Biochemist: What surface does this 68-residue minibinder cover on its target, a DUF5655 domain-containing protein from Xanthomonadales?

Target: MRNRPTTLVDLYKALESIANSLGPIEFVSRQRYILLRSRRVFADVVVMSDALRLAIHLDRIVTHPLIIKTVAEGRQVTVVTKLRTREDLKAVQLLLREAYELSIA

Starting binder: EESLEELAARLKEAIDAAETEEEAFDIADQFFDAVSDDDDNDDFFYFIARFIIYLWRWIKKKKKKKKK

A model of the two together, with the target as the first chain:
Amino acid sequence: MRNRPTTLVDLYKALESIANSLGPIEFVSRQRYILLRSRRVFADVVVMSDALRLAIHLDRIVTHPLIIKTVAEGRQVTVVTKLRTREDLKAVQLLLREAYELSIA
Amino acid sequence: EESLEELAARLKEAIDAAETEEEAFDIADQFFDAVSDDDDNDDFFYFIARFIIYLWRWIKKKKKKKKK
């Protein structure tokens, strides 16, 4: 059921490559989302009509221009970003690495 | 009619009752079928975030029982 325009497929593959560079990761594909999982899930991806939604699961409040929503529950602080370009992806790369490192601690 | 918080509470209870991890994912899929994924709809993203928390709690419970 997923609609993936060619440019979004390329962006997702770039995200996948960056995520794999962090360390061992399982990509858990469900019908409408993909979980990035190490010891535990540290990020998830939803392919929208014209963007990727990348949610990054952290333990602190973060301010960043690409964050469209923050969800706090207990000690988990999830920042939801909307990525349209490789530049957008590069801009959140350090946050993704932080989440990965939290997930393996 | 059901509020977002009420739906999330039902998801939590349903995940807590799962016997296997695959069952937990299948349960979540059923809940997500009822949630709109329109580009402007935050409910879908909210439920993924909640599901991840509930799944991790469930995994920790199962590991605790297996480590005795």
């Amino acid at each position: 059921m997923r609609n993936r325009p060619t440019t979004l497929v390329d962006l997702y593959k770039a995200l996948e490559s960056i995520a794999n560079s962090l360390g061992p990761i399982e990509f858990v594909s469900r019908q409408r989302y993909i979980l990035l999982r190490s010891r535990r899930v540290f990020a998830d991806v939803v392919v929208m009509s014209d963007a990727l939604r990348l949610a990054i699961h952290l333990d602190r409040i973060v301010t960043h221009p690409l964050i469209i929503k923050t969800v706090a529950e207990g000690r988990q602080v999830t920042v939801v970003t909307k990525l349209r370009t490789r530049e957008d992806l590069k801009a959140v790369q350090l946050l993704l690495r932080e989440a990965y490192e939290l997930s393996i601690a | 009619e059901e509020s977002l918080e009420e739906l999330a509470a039902r998801l939590k209870e349903a995940i807590d009752a799962a016997e296997t991890e695959e069952e937990a994912f299948d349960i979540a899929d059923q809940f997500f079928d009822a949630v709109s994924d329109d580009d402007d709809n935050d409910d879908f993203f909210y439920f993924i975030a909640r599901f991840i928390i509930y799944l991790w709690r469930w995994i920790k419970k199962k590991k605790k029982k297996k480590k005795k």

Structural biologist: Its second and third helices lie across strands and adjoining loops. The target offers nonpolar patches at V28, L35, V41, V46 and V71, basic residues including R30, R32 and R37, and the acids D44 and E73. All structures and binding outcomes here are computed, not measured. The starting binder is our baseline until a mutant outranks it.

Biochemist: Is F25->E + F45->D + R50->N predicted to improve on the baseline?

Structural biologist: No, it is a large step backward. Binder F25 and F45 cover nonpolar target residues, including V28 and V46. The replacement acids pair with target R37 and R53, while N50 loses the salt bridge to target E73. The new charge pairs apparently cannot repay those losses.

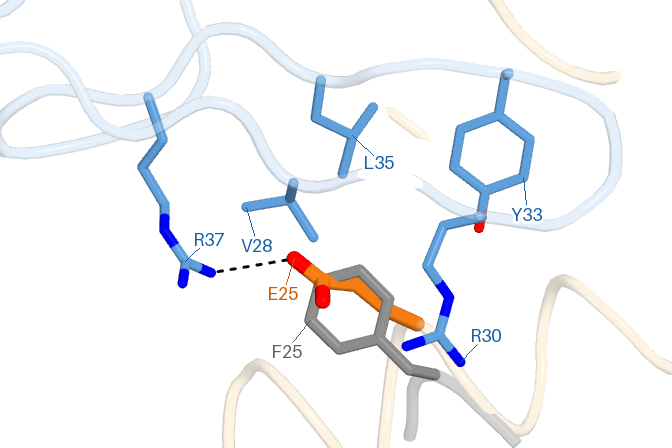
F25->E near target V28, R30, L35 and R37, with the old side chain gray, the new one orange and target residues blue. The close-ups each come from a single predicted structure, whose polar contacts are dashed; some don't hold up in repeat predictions, and the text doesn't count them.

Biochemist: Is D37->W + I52->H + I53->Y expected to increase affinity?

Structural biologist: No, a decrease is expected. W37 reaches target V46 and M48 but gives up the salt bridge to R32. H52 hydrogen-bonds to target D44 yet leaves L35 and H57, while Y53 adds contact with target G74. No single substitution can be blamed.

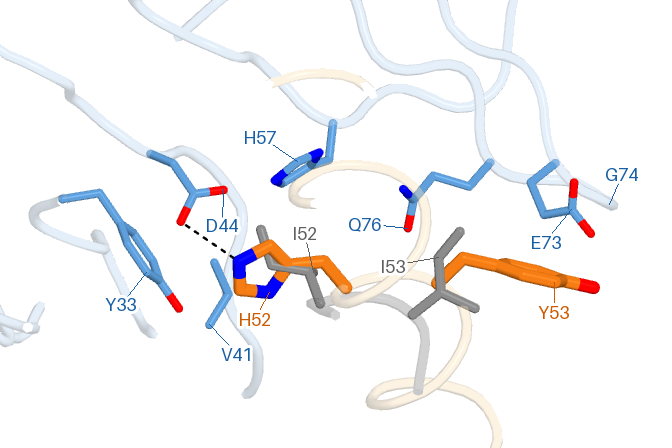
I52->H and I53->Y near target V41, D44, E73 and Q76.

Biochemist: Which way does predicted affinity move with F25->L + D29->T + F32->Y?

Structural biologist: Sharply downward, with no reliable binding arrangement to inspect. In the baseline, these positions cover target V28, L35 and Y33 and pair with R30, so several supports may be disturbed together.

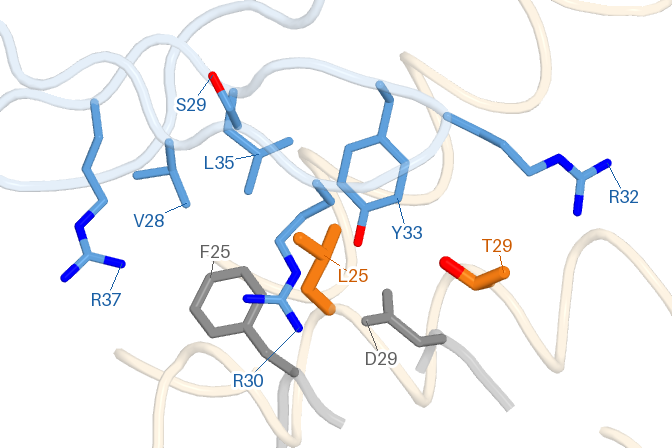
F25->L and D29->T, superimposed on the baseline pose, near target R30, Y33 and L35.

Biochemist: Does D37->E + F44->I + F51->Q come out ahead in the predictions?

Structural biologist: No, far behind, and its placement is uncertain. Binder F44 normally rests against target R32 and V46, D37 pairs with R32, and F51 only grazes Y33. Removing two aromatic rings could cost packing, but that is conjecture.

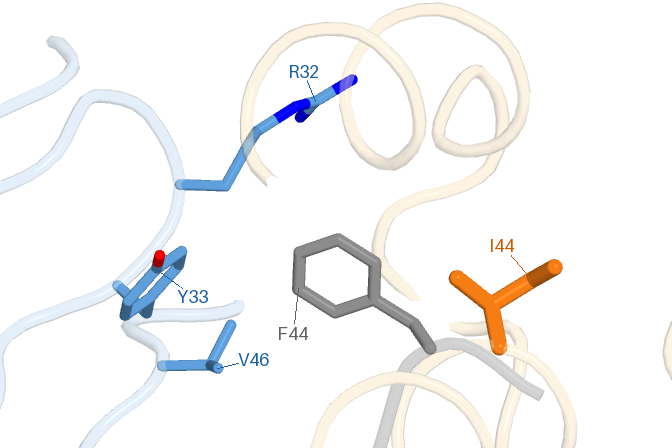
F44->I near target R32, Y33 and V46.

Biochemist: Should we expect tighter binding from F25->Y + Q30->E + I52->H?

Structural biologist: No, weaker binding is predicted. Y25 adds a hydrogen bond to target R37 but leaves V28, and position 30 has no lasting contact either way. H52 bonds to the target's V41 backbone while losing L35 and D44. Histidine may suit this partly nonpolar spot poorly.

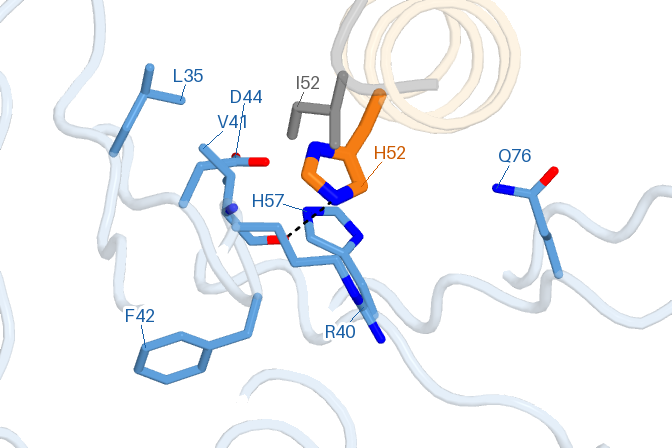
I52->H near target L35, V41, D44 and H57.

Biochemist: Where does A28->G take the predicted affinity?

Structural biologist: Downward. Neither residue holds a contact with the target, so the interface offers no explanation. Glycine generally destabilizes helices, which may matter in the binder's second helix.

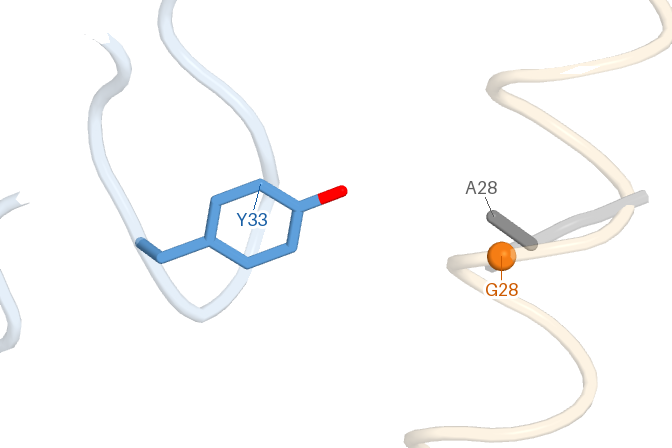
A28->G near target Y33.

Biochemist: Is F25->Y + I48->L + I52->H a predicted improvement?

Structural biologist: No, a step backward. Y25 again bonds to target R37, and L48 keeps isoleucine's contacts with target Y33 and D44. H52 retains only target H57 of its four partners. Histidine here recurs in losing mutants, though never alone.

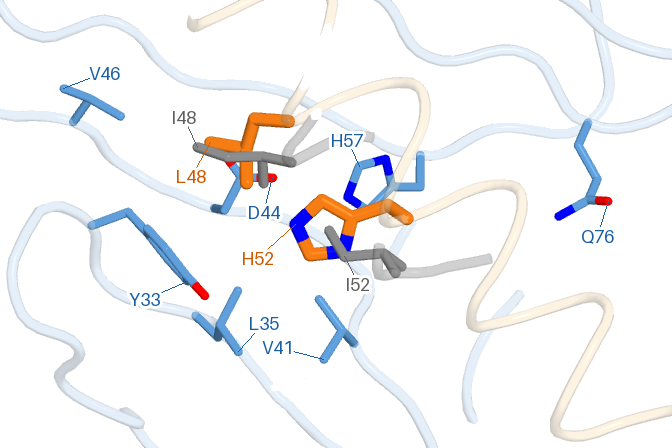
I52->H and I48->L near target Y33, V41, D44 and H57.

Biochemist: Is affinity expected to rise with E21->Y + D33->E + I53->L?

Structural biologist: No, a large fall is expected. Y21 forfeits the salt bridge to target R37, E33 stays peripheral, and L53 adds target V77 to its neighbors. The whole binder shifts and loses backbone hydrogen bonds to target R32, so the cost may be distributed.

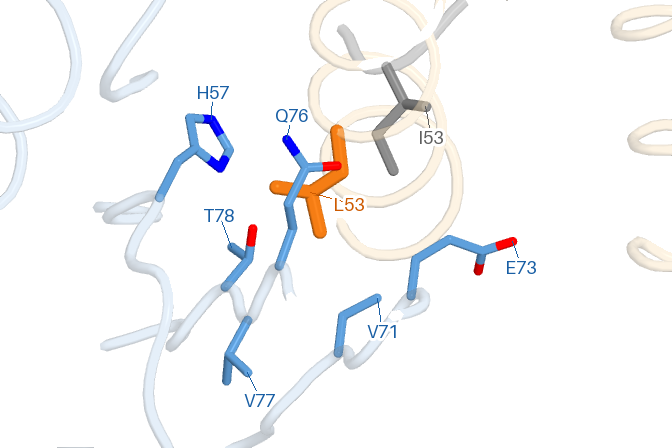
I53->L near target E73, Q76 and V77.

Biochemist: In which direction does F25->Y + I48->K + I52->V move predicted affinity?

Structural biologist: Upward, making this the new baseline. K48 keeps the packing against target Y33 and D44 and adds a salt bridge to D44, as suits a long chain with a charged tip. The smaller V52 still touches target V41 and H57, and Y25 bonds to R37. Since Y25 also appears in losing mutants, the lysine and valine are plausible contributors, but neither is isolated.

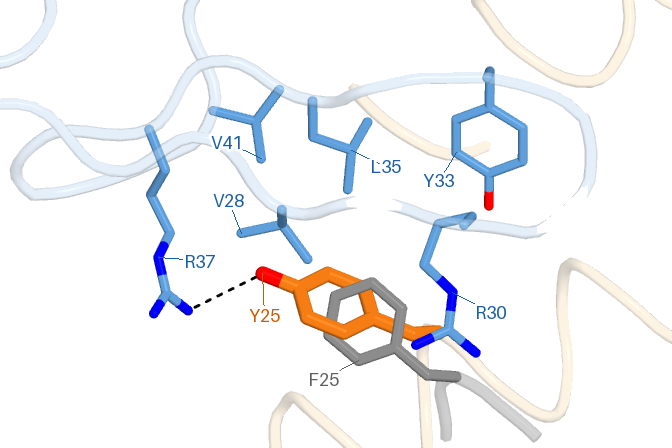
F25->Y near target V28, L35 and R37.

Biochemist: Do the predictions favor V35->I + D39->Q + K63->R over that baseline?

Structural biologist: Yes, and all three carry forward. In the binder's loop, Q39 replaces a salt bridge to target R32 with hydrogen bonds to its side chain and backbone, while still touching M48. An amide can both donate and accept such bonds. R63 reaches the backbone of target R39 despite their like charges, and position 35 remains without a stable contact.

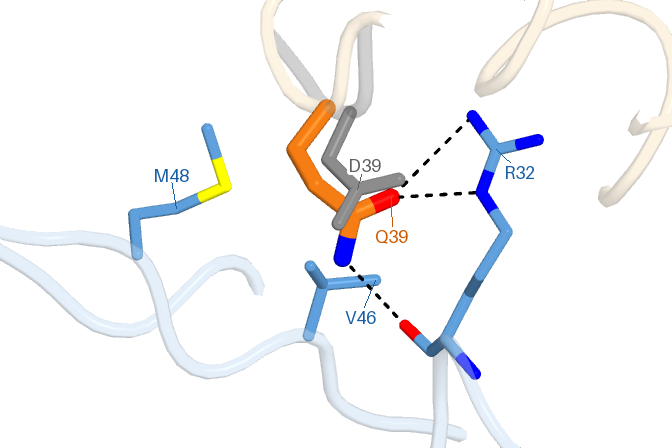
D39->Q near target R32, V46 and M48.

Biochemist: Is R50->K expected to strengthen binding?

Structural biologist: No, to weaken it. Lysine keeps the salt bridge to target E73 and adds contact with V71, so the local contacts don't explain the decline. Elsewhere, binder D33 loses its pairing with target R32.

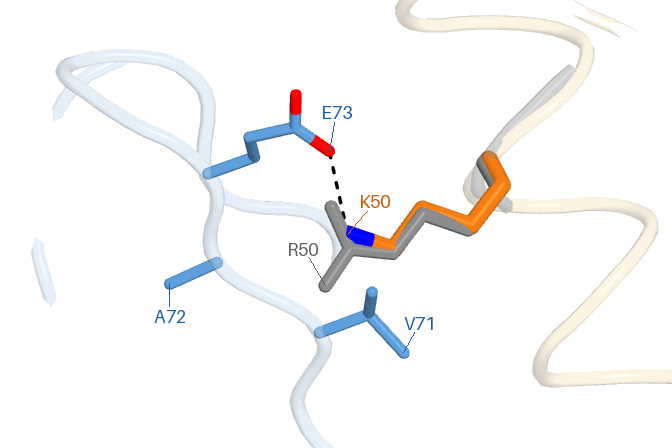
R50->K near target V71 and E73.

Biochemist: How does modelled affinity respond to E22->N + R50->G + W56->Y?

Structural biologist: It falls. N22 trades a salt bridge to target R30 for a hydrogen bond to R37, and Y56 keeps target R40 while adding Q76. G50 abandons target E73 and may also loosen the helix. We keep R50 and the rest of the baseline.

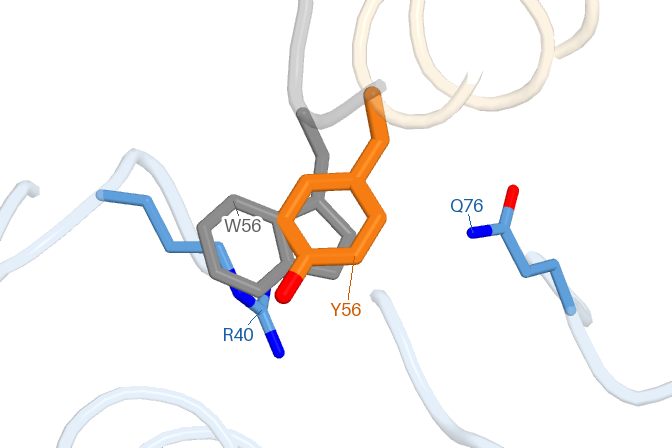
W56->Y near target R40 and Q76.

Biochemist: Would E21->K be an improvement, as computed?

Structural biologist: No, a large setback. A salt bridge to target R37 becomes a meeting of two positive charges, and binder Y25 and D29 lose packing on target V28 and Y33. Repulsion may contribute, although one substitution cannot establish a rule about charge here.

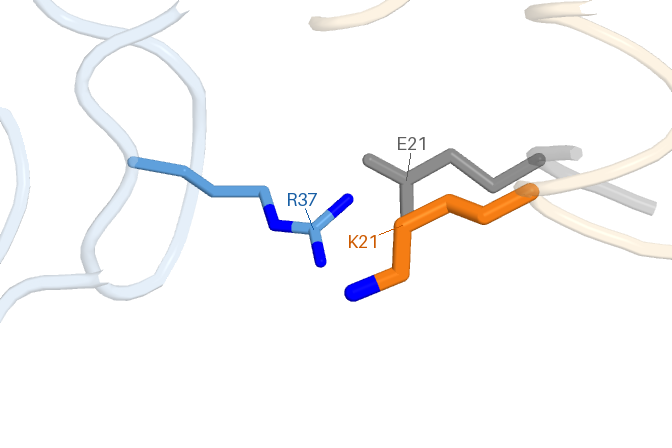
E21->K beside target R37.

Biochemist: Is an increase in affinity expected from D29->A?

Structural biologist: No, a large decrease. Aspartate pairs with target R30 and hydrogen-bonds to Y33, whereas alanine merely touches R30. Salt bridges from binder E21 and D26 disappear too, suggesting that D29 helps position this whole helix.

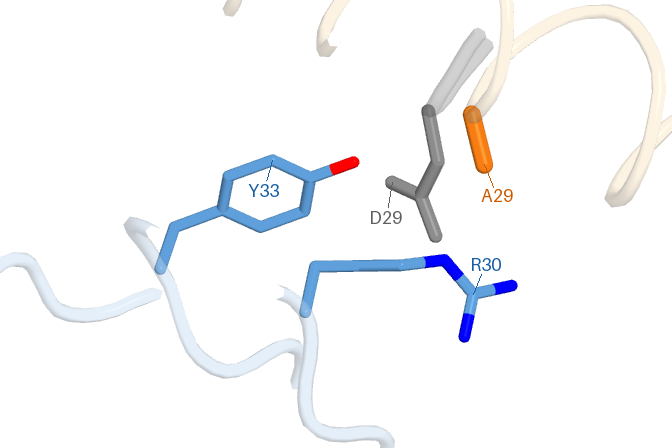
D29->A near target R30 and Y33, with the old binder superimposed on the new pose.

Biochemist: Does predicted affinity go up or down with E21->R + D37->K + R63->K?

Structural biologist: Up, and this becomes the baseline. R21 loses the salt bridge and faces target R37 with like charge, but also packs against it, as flat arginine groups can. So positive charge alone cannot explain the lysine result. Position 37 only brushes target R32 either way, and restoring K63 removes a bond to the target's R39 backbone. These contacts don't clearly account for the gain.

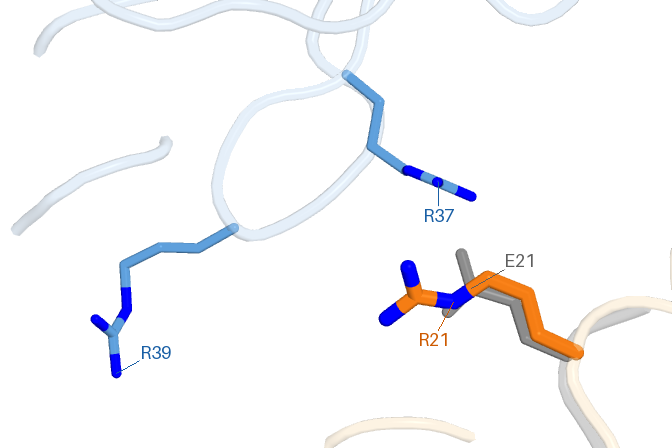
E21->R near target R37 and R39.

Biochemist: Is I59->Q predicted to beat that baseline?

Structural biologist: Yes, so it is retained. Isoleucine scarcely reaches target R39 and R40, whereas glutamine hydrogen-bonds to the R39 backbone. A polar group probably makes better use of this loop edge.

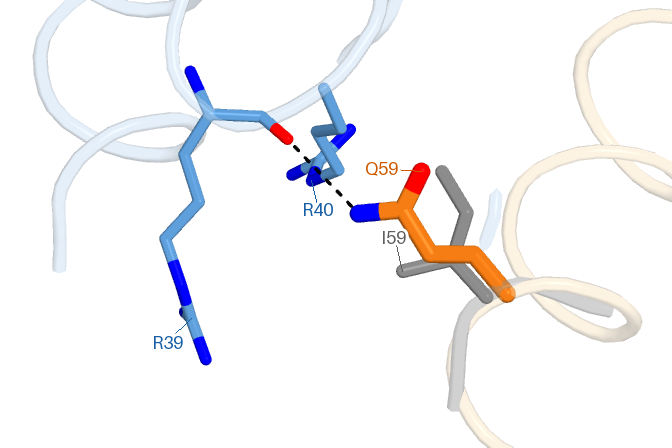
I59->Q near target R39 and R40.

Biochemist: Should E1->G + F45->I + W56->N raise the computed affinity?

Structural biologist: No, little change is expected, and the baseline stays. Position 1 remains off the interface. I45 exchanges target V46 for V80 while keeping R53 and K69. N56 still touches target R40 and adds a bond to the V41 backbone, perhaps compensating for the lost ring.

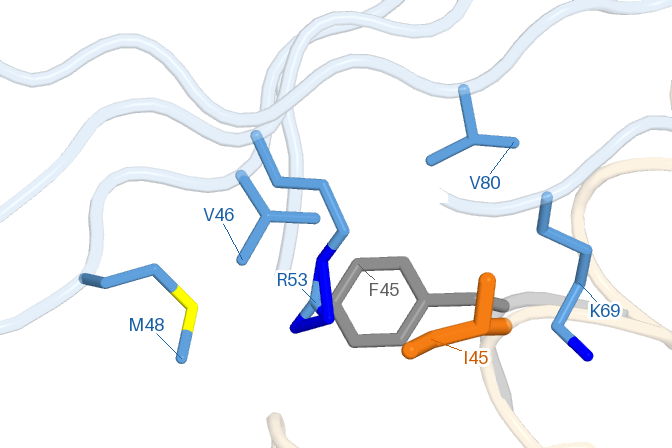
F45->I near target V46, R53, K69 and V80.

Biochemist: Which way does predicted affinity move with F45->I alone?

Structural biologist: It stays about level, so F45 remains. The same exchange of target V46 for V80 occurs, suggesting that either hydrophobic side chain serves. The other two substitutions in the previous mutant therefore seem roughly neutral together.

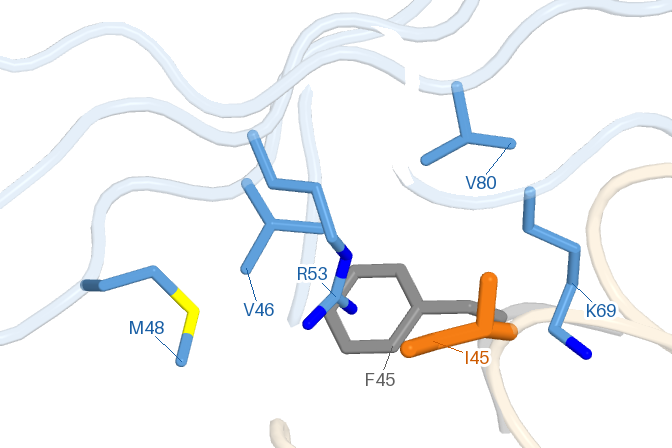
F45->I alone near target V46, R53 and V80.

Biochemist: Is Q39->E a predicted improvement on the baseline?

Structural biologist: No, a step backward. Glutamate keeps target M48 but loses the packing and both hydrogen bonds with R32. It cannot donate a hydrogen bond as glutamine does, which may also explain the earlier gain when glutamine replaced aspartate.

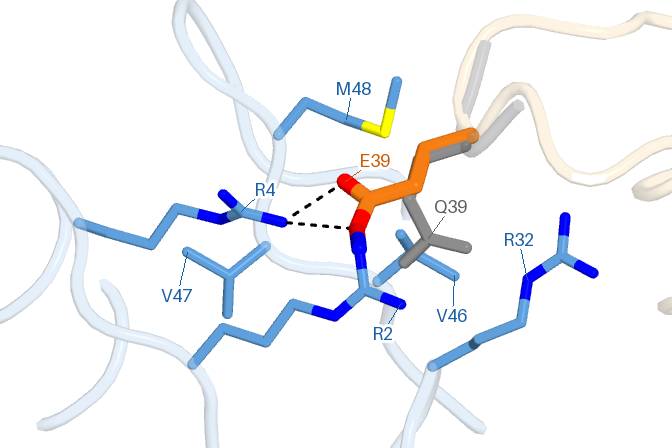
Q39->E near target R32 and M48.

Biochemist: Which design is best overall?

Structural biologist: The baseline carrying E21->R + F25->Y + V35->I + D37->K + D39->Q + I48->K + I52->V + I59->Q. It is predicted to bind far better than the start, with a confidently modelled interface.

Final binder: EESLEELAARLKEAIDAAETREEAYDIADQFFDAISKDQDNDDFFYFKARFVIYLWRWQKKKKKKKKK

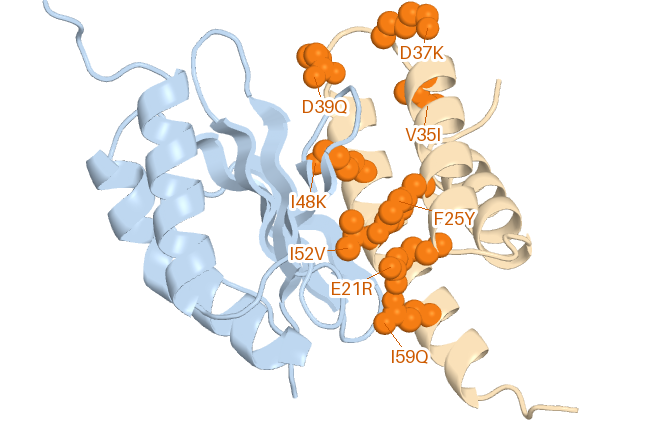
The final complex, with the target pale blue, the binder pale orange and side chains that differ from the start as orange spheres.

Biochemist: What does this target want from a binder?

Structural biologist: The predictions favor nonpolar packing bordered by well-placed polar groups. Single substitutions give the clearest support: aspartate at binder position 29 for target R30 and Y33, glutamine at 39 for target R32, arginine at 50 for target E73, and glutamine at 59 for the target's R39 backbone. Position 45 accepts phenylalanine or isoleucine.

With less certainty, because they change only in groups, the predictions favor aromatic rings at binder positions 25, 32 and 44, lysine at 48 opposite target D44, and a small aliphatic residue at 52 against target V41 and H57.

They disfavor glycine at binder position 28, lysine at 21 or 50, alanine at 29, glutamate at 39 and probably histidine at 52. Although the site is rich in arginine, simply adding acids does not pay in these models, particularly where they displace aromatic packing or a hydrogen-bond donor.